A binder for this site on the mannosyl-glycoprotein endo-beta-N-acetylglucosaminidase of Dielma fastidiosa faces a chemically mixed surface. Bulky tryptophan rings lie beside a glycine-rich loop with exposed backbone and among charged side chains, so nonpolar surface must be covered without stranding polar groups. All structures and binding effects described here are computational estimates that await experimental confirmation.

Target sequence: MSSAETRIDENHTPLDAISSRLTPLSGLEFYEMATDYGIDASFALATWAWETGWGTSELWLNSNNPAGITCGDVYCSYDSQKQGLQAMFNLMRYYVNELGRNTVASVREKWSESEDAEMIVQIMEEIHGPNKSS

Starting binder, 65 residues: MRIADLSREERKELSRTLQARDKAKGITDQSERNEVTKLHLIRNGLLEGDPDEAEERYLRRQRAR

Predicted structure:
Amino acid sequence: MSSAETRIDENHTPLDAISSRLTPLSGLEFYEMATDYGIDASFALATWAWETGWGTSELWLNSNNPAGITCGDVYCSYDSQKQGLQAMFNLMRYYVNELGRNTVASVREKWSESEDAEMIVQIMEEIHGPNKSS
Amino acid sequence: MRIADLSREERKELSRTLQARDKAKGITDQSERNEVTKLHLIRNGLLEGDPDEAEERYLRRQRAR
């Protein structure tokens, strides 16, 4: 069940759900990163998809930045997509472990400052593979 | 799922096409840009989904603004 109160502070999303979707890197590598950082893989994937326009943004393609992560007054630039994703997961882990933000809503409130948690939830539902098209 | 089949260079070409669309239509809001992008990808078979539902959802959000 995906809602804005869904816990994201450990991975509850199976590899099959992730590997059947559009992912940065391989589905296996993305799944393993999520597990290693203690973050729900569907939440992380939904965040990447929303922030990068499903991988089409210039920030992702040219600067390897998967989520609009800022370095001071500018967007961060990373040497590889893997390094950008590691920075994203590390920031998510910081929110969970240091700020106590362990749900979709609580993370997105700080992350985005806009009210976009419902968009993240919708994408997470799509990743978990409910019936297509309602 | 079809976008996953694109090479990095093909994705960059797609990105330039979408940027041209955004400029021509005056789309500057990132959330609006992402929703129009999702609709485009679904309509062209690059992302799984129902294009009629995606269009309806996009239009509903625009009316709520």
């Amino acid at each position: 069940m995906s809602s804005a109160e869904t816990r994201i502070d450990e991975n509850h999303t199976p590899l099959d759900a992730i590997s059947s979707r559009l992912t940065p890197l391989s589905g296996l590598e993305f799944y393993e990163m999520a597990t290693d950082y203690g973050i729900d893989a569907s939440f992380a994937l939904a965040t990447w998809a929303w922030e990068t326009g499903w991988g089409t943004s210039e920030l992702w393609l040219n600067s390897n930045n998967p989520a609009g992560i800022t370095c001071g007054d500018v967007y961060c630039s990373y040497d590889s997509q893997k390094q950008g994703l590691q920075a994203m997961f590390n920031l998510m882990r910081y929110y969970v472990n240091e700020l106590g933000r362990n749900t979709v809503a609580s993370v997105r409130e700080k992350w985005s400052e806009s009210e976009d948690a419902e968009m993240i939830v919708q994408i997470m539902e799509e990743i978990h593979g409910p019936n297509k098209s309602s | 799922m079809r976008i996953a089949d694109l090479s990095r260079e093909e994705r960059k070409e797609l990105s330039r096409t979408l940027q041209a669309r955004d400029k021509a239509k005056g789309i500057t809001d990132q959330s609006e840009r992402n929703e129009v992008t999702k609709l485009h990808l679904i309509r062209n078979g690059l992302l799984e989904g129902d294009p009629d539902e995606a269009e309806e959802r996009y239009l509903r959000r625009q009316r709520a603004r």

In the starting model, binder helix 1 runs along target T56, E58 and L61, helix 2 covers target W50 and W54, and helix 3 reaches target M119 and Q122. Each mutant is built on and compared with the baseline, the best design up to that point. Residues belong to the binder unless marked as the target's.

## Mutant 1: E53R

After E53R, the binder is predicted to match the baseline in affinity. Neither side chain at this helix 3 position engages the target consistently, which probably explains why charge reversal matters little. E35 gains a contact with target M119, but the mutation is not kept.

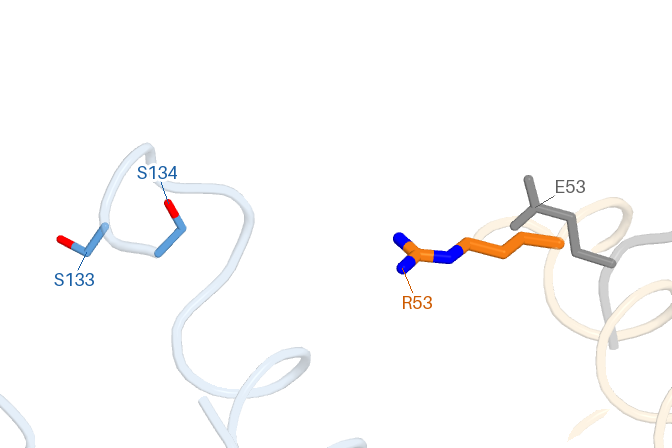
E53R with target S133 and S134, showing the old side chain in gray, the new one in orange and target residues in blue. Only one of the repeated predictions is pictured each time, with dashes for its possible hydrogen bonds; the discussion ignores those that don't recur across predictions.

## Mutant 2: L41V

Provided L41V is present, the binder's hold is expected to loosen. L41, in helix 2, rests against target W54, whereas the mutant has no reliable bound model. Valine may be too short to cover the ring.

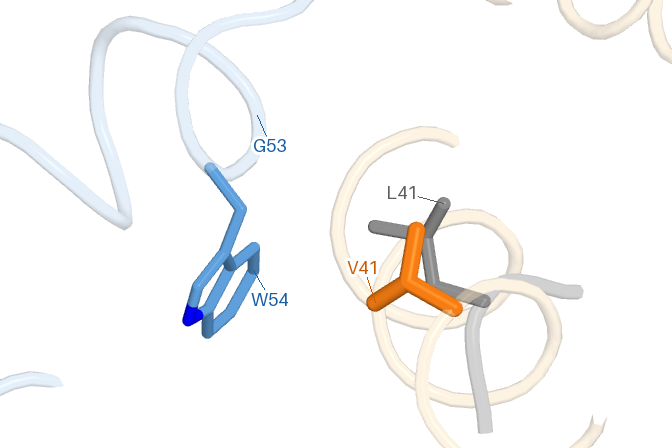
L41V with target G53 and W54.

## Mutant 3: S15N, Q30R

S15N with Q30R is likely a setback. In the baseline, S15 in helix 1 hydrogen-bonds to the backbone of target T56, and Q30 in helix 2 grazes target E51. The mutant cannot be placed with confidence. Asparagine may fit poorly where the small hydroxyl sits, although the two effects cannot be separated.

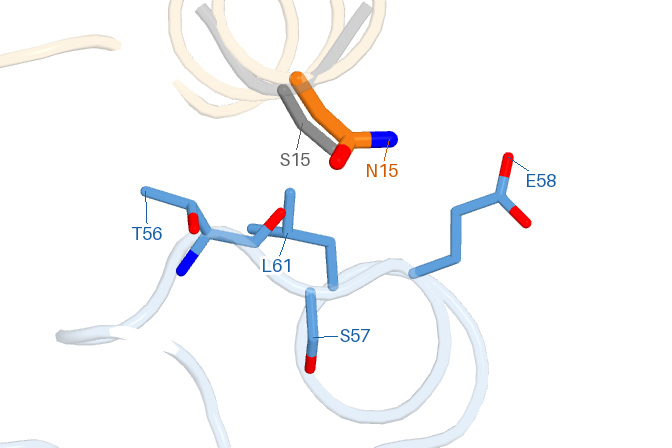
S15N with target T56, S57, E58 and L61.

## Mutant 4: K12I, R33H

Given K12I and R33H, the model expects essentially unaltered binding. K12 in helix 1 lies against target L61, while isoleucine only brushes target L61 and N62. Position 33 has no lasting contact in either form. New contacts, from I3 to target W54 and a hydrogen bond from R8 to target N62, may offset the lighter touch. The baseline stands.

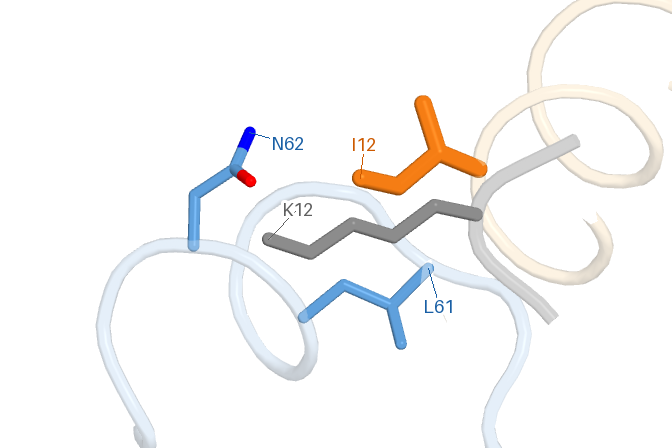
K12I with target L61 and N62.

## Mutant 5: R8Q, K38R, L41I

The interaction made by the R8Q, K38R, L41I variant gains predicted strength over the baseline. In helix 2, K38 contacts target W54 and forms a salt bridge with target E126. Arginine gives up that bridge but spans target W50, W54 and M119, a patch that plausibly suits its long chain and flat guanidinium group. I41 still meets target W54, while Q8 in helix 1 loses the arginine's hydrogen bond to the target L61 backbone.

The binder also repositions. I3 reaches target W54, A4 meets target L22, and R11 hydrogen-bonds to the target W54 backbone, while S31 and R61 ease away from target W50 and M119, respectively. No single mutation can be credited, and all three enter the baseline.

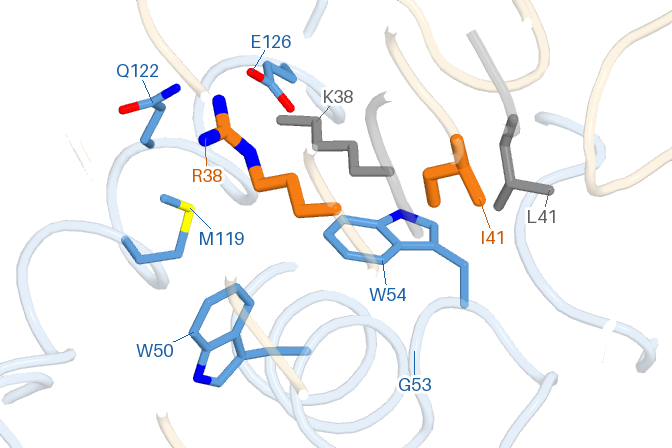
K38R and L41I with target W50, G53, W54, M119, Q122 and E126.

## Mutant 6: D5Q, Q8D, T37I

After D5Q, Q8D and T37I, the binder shows a large predicted loss in affinity, and its placement becomes uncertain. D5Q removes the charge behind a salt bridge from the N-terminal loop to target R21. Q8D puts an acid near target L61, and T37I adds bulk to helix 2 where threonine skims target G53 and T56. Any of these could contribute.

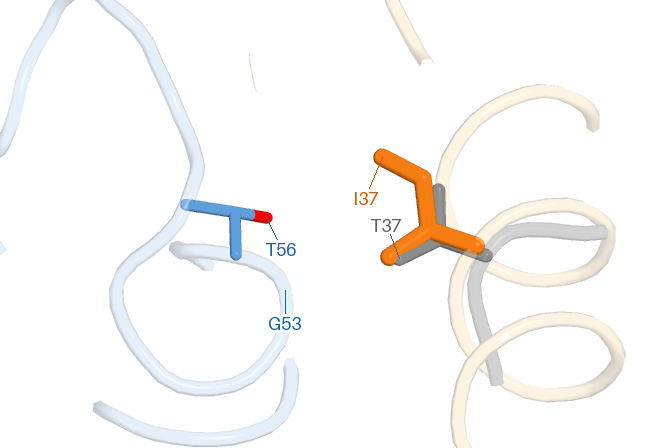
T37I, overlaid on the earlier design's pose, with target G53 and T56.

## Mutant 7: S15P, R38W, E53A

With S15P, R38W and E53A present, the modelled hold loosens sharply, leaving no dependable complex. Proline removes the hydroxyl that binds the target T56 backbone and may distort helix 1. Tryptophan may be too rigid for the space R38 fills among target W50, W54 and M119. E53, only marginally in contact with target Q122, seems a less likely cause.

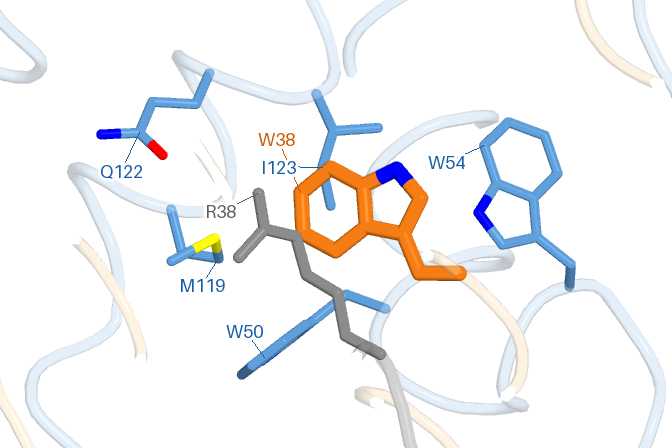
R38W with target W50, W54, M119, Q122 and I123.

## Mutant 8: R11Y, S15H, R57M

The combination of R11Y, S15H and R57M is likely a major setback. R11 and S15 hydrogen-bond to the backbone at target W54 and T56, and R57 in helix 3 leans on target M119. No trustworthy pose emerges, perhaps because two aromatic rings crowd the target loop that helix 1 approaches closely.

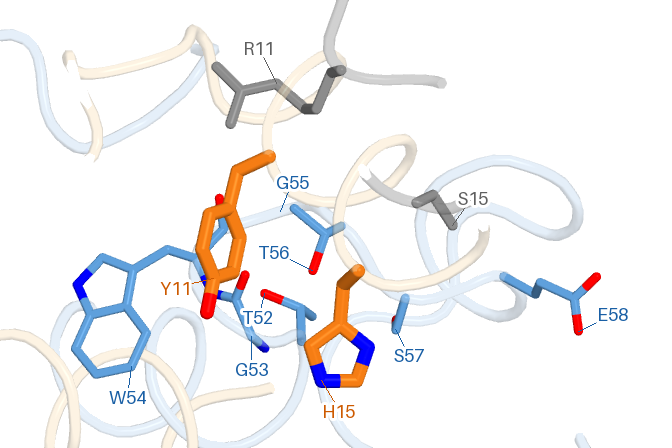
R11Y and S15H, overlaid on the earlier design's pose, with target T52 through E58.

## Mutant 9: Q19R, A20E, L47S

Given Q19R, A20E and L47S, the model expects greatly diminished binding and settles on no clear arrangement. Q19 in helix 1 hydrogen-bonds to target E58, A20 makes no regular contact, and the loop residue L47 lies against target W54. Although arginine could in principle pair with the glutamate, serine offers the tryptophan little nonpolar cover. Individual contributions are unresolved.

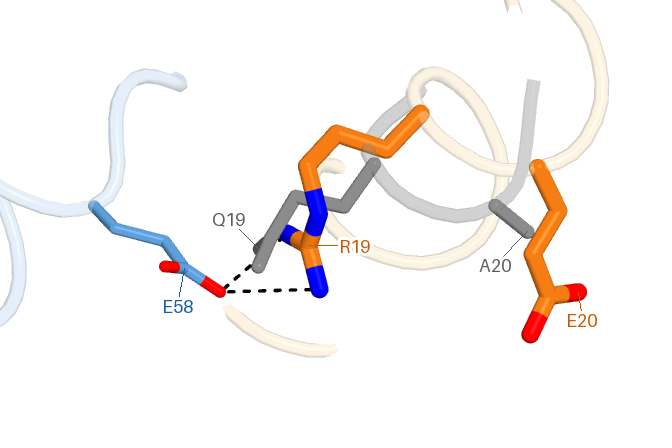
Q19R and A20E with target E58.

## Mutant 10: Q8T, L14I, S31V

The interaction made by the Q8T, L14I, S31V variant loses much of its computed strength, with no well-defined pose. L14 sits against target T56, while Q8 and S31 merely graze target L61 and S114, respectively. All three replacements are beta-branched, which may strain the helices or alter the fit at target T56.

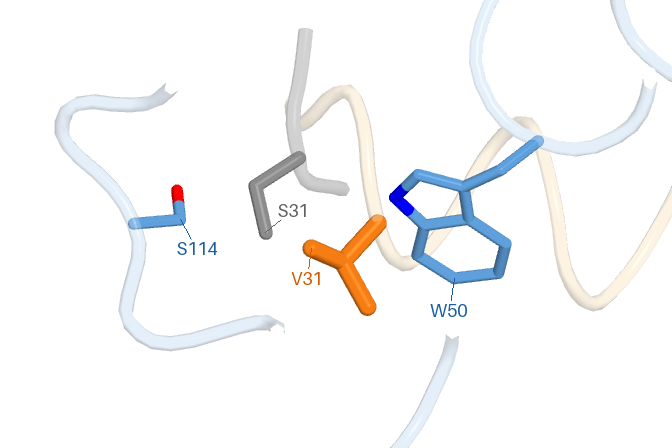
S31V with target W50 and S114.

## Mutant 11: L18Q

After L18Q, predicted affinity falls far below the baseline. L18 in helix 1 lies against target T56, and the glutamine mutant cannot be positioned reliably. Since this is the only change, the position appears to need nonpolar character, whether to cover the threonine or to support the binder's fold.

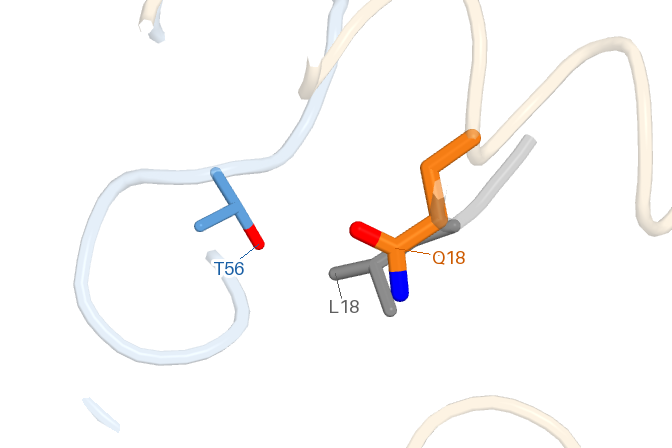
L18Q, overlaid on the earlier design's pose, with target T56.

## Mutant 12: N34K

Provided N34K is present, the binder's hold is expected to tighten. N34 in helix 2 contacts target W50. Lysine keeps that contact and extends to target E51, forming a salt bridge that apparently outweighs the nearby positive charge of target R108. The mutation joins the baseline.

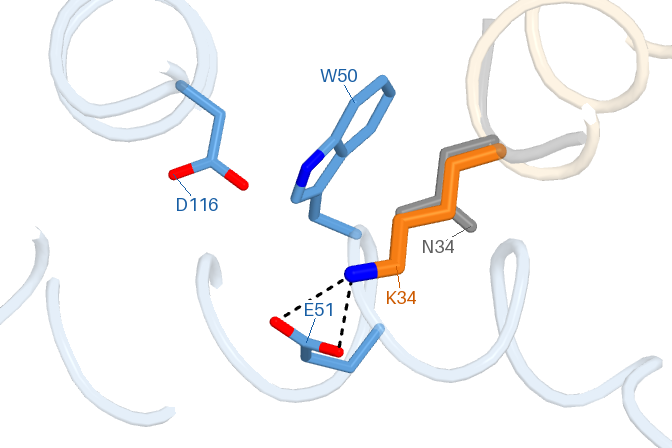
N34K with target W50, E51 and D116.

## Mutant 13: K12Y, K34P

K12Y with K34P is likely a severe setback, and no credible bound model results. K12 now scarcely reaches target L61, so the proline is the stronger suspect: it cannot form the salt bridge with target E51 and probably disrupts helix 2 beside target W50.

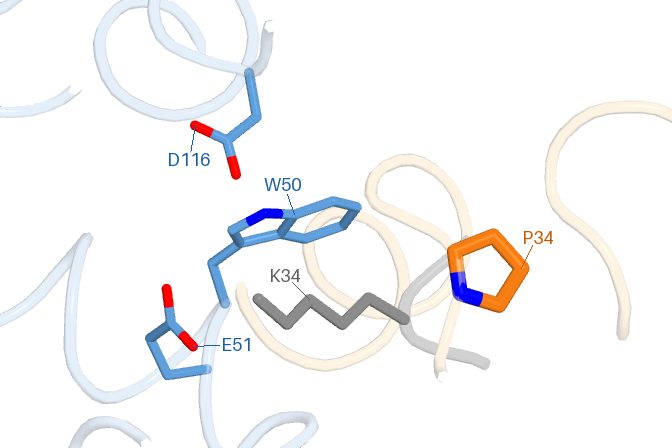
K34P, overlaid on the earlier design's pose, with target W50, E51 and D116.

## Mutant 14: V36A, I41L

Given V36A and I41L, the model expects improved binding. Position 36 stays clear of the interface, and both isoleucine and leucine at 41 contact target W54, so the contacts do not explain the gain. Replacing two beta-branched residues may favor helix 2. Both mutations are carried forward, restoring the original L41.

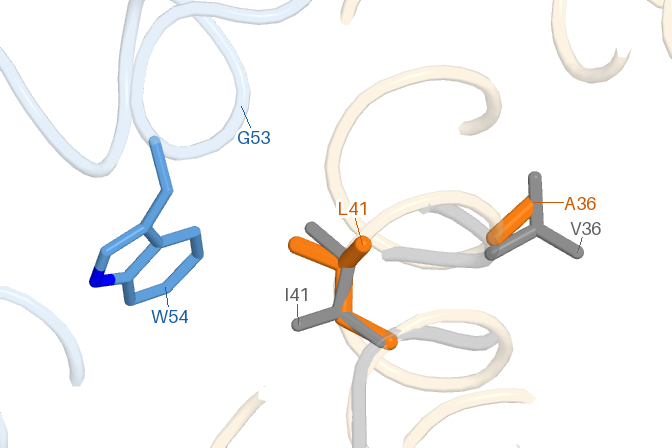
V36A and I41L with target G53 and W54.

## Mutant 15: A4R, E35D, R38N

The interaction made by the A4R, E35D, R38N variant is predicted to be far weaker than the baseline's. R4 trades alanine's contact with target L22 for a salt bridge to target E126, but approaches the like-charged target R21. D35 largely withdraws from target W50, and N38 keeps target W50 while losing W54 and M119.

The binder moves, separating I3 from target L22 and L41 from target W54. New contacts from R11, S15 and Q30 to target L22, T56 and Y75, respectively, do not compensate. The shorter helix 2 side chains may leave the tryptophans poorly covered.

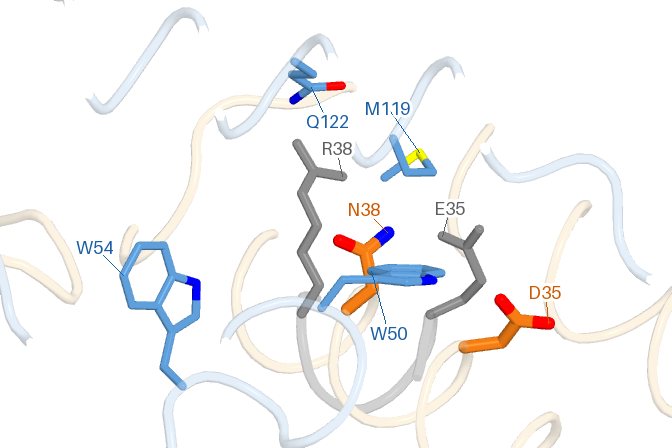
E35D and R38N with target W50, W54, M119 and Q122.

## Mutant 16: K34M, R38M

After K34M and R38M, the binder shows a large computed loss in affinity. M34 meets target W50 and G53 but forms no salt bridge, and M38 retains target W54 and M119 without W50. As the binder resettles, Q30 hydrogen-bonds to the target E51 backbone and I3 leaves target L22. Nonpolar length alone appears insufficient for this pair of positions.

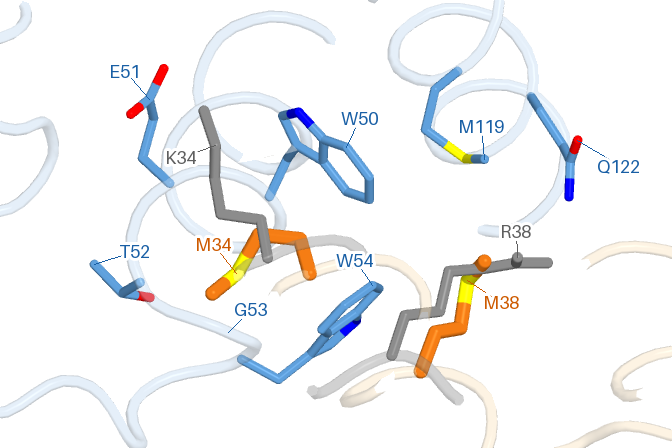
K34M and R38M with target W50 through W54, M119 and Q122.

## Mutant 17: L47V

With L47V present, the binder's grip is predicted to hold. Valine contacts target W54 as leucine does, suggesting that this loop position tolerates a smaller nonpolar group. The baseline retains leucine.

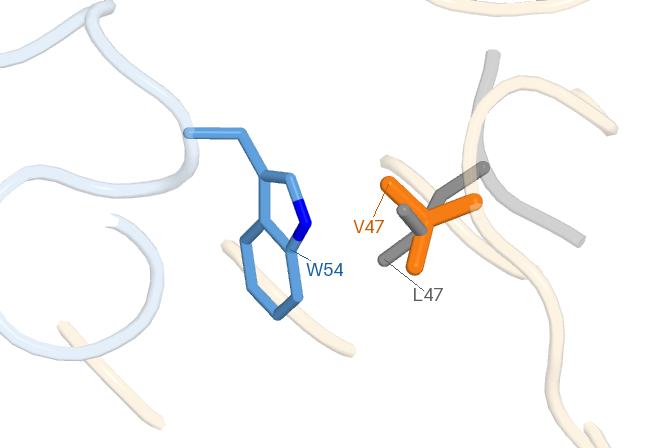
L47V with target W54.

## Mutant 18: K34N

K34N is likely a setback. Asparagine preserves the contact with target W50 but loses the salt bridge to target E51, and added contact between S15 and target T56 does not make up for it. This reversal supports the inference that the lysine's charge and reach matter. K34 stays.

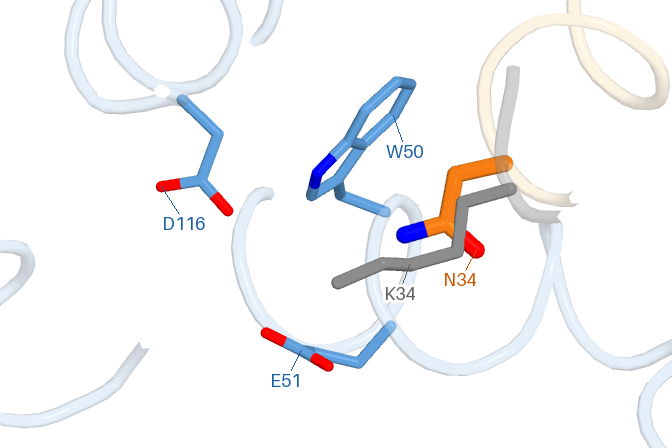
K34N with target W50, E51 and D116.

## Mutant 19: R38Q, E53D, R61K

Given R38Q, E53D and R61K, the model expects binding to remain about the same. Q38 spans target W50, W54 and M119 as arginine does, suggesting that a positive charge is dispensable here. In helix 3, D53 loses a faint contact with target Q122, and K61 skims target S114 but no longer E115. S15 adds contact with target T56. The baseline is unchanged.

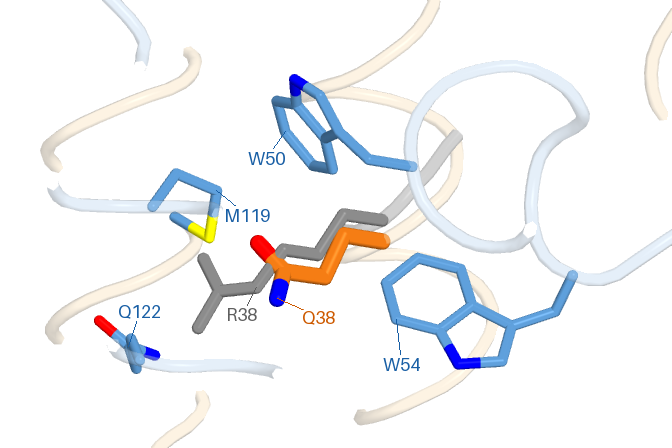
R38Q with target W50, W54, M119 and Q122.

## The resulting design

The best design is mutant 14, which differs from the start by R8Q, N34K, V36A and K38R. Its interface is modelled with confidence, and it is predicted to bind far better than the starting binder.

Final sequence: MRIADLSQEERKELSRTLQARDKAKGITDQSERKEATRLHLIRNGLLEGDPDEAEERYLRRQRAR

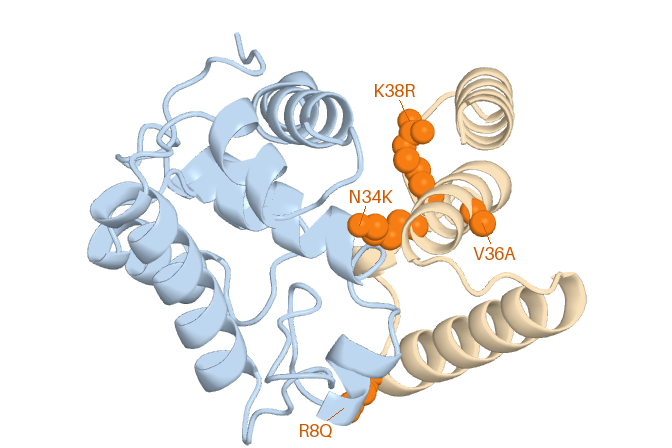
The final complex, with the target in pale blue, the binder in pale orange and side chains that differ from the start as orange spheres.

The predictions favor a binder that covers target W50 and W54 with helix 2. Position 34 does best with lysine, which lies along target W50 and pairs with target E51. Position 38 suits a long, polar-tipped residue, arginine or apparently glutamine, that spans both tryptophans and target M119. Target W54 also calls for nonpolar partners: leucine rather than valine at 41, and either at 47.

Along helix 1, the models favor leucine at 18 against target T56. They also support retaining L14, the S15 hydrogen bond to that threonine's backbone and the Q19 hydrogen bond to target E58, although these are changed only in combinations. I3 and A4 at target L22, Q30 at target Y75, E35 at target W50 and R57 at target M119 complete the interface, while positions 33 and 53 appear permissive. The predictions disfavor a polar replacement for L18 and loss of the charge at 34 and, less conclusively, helical prolines, larger residues at 15 and side chains too short to cover the tryptophans.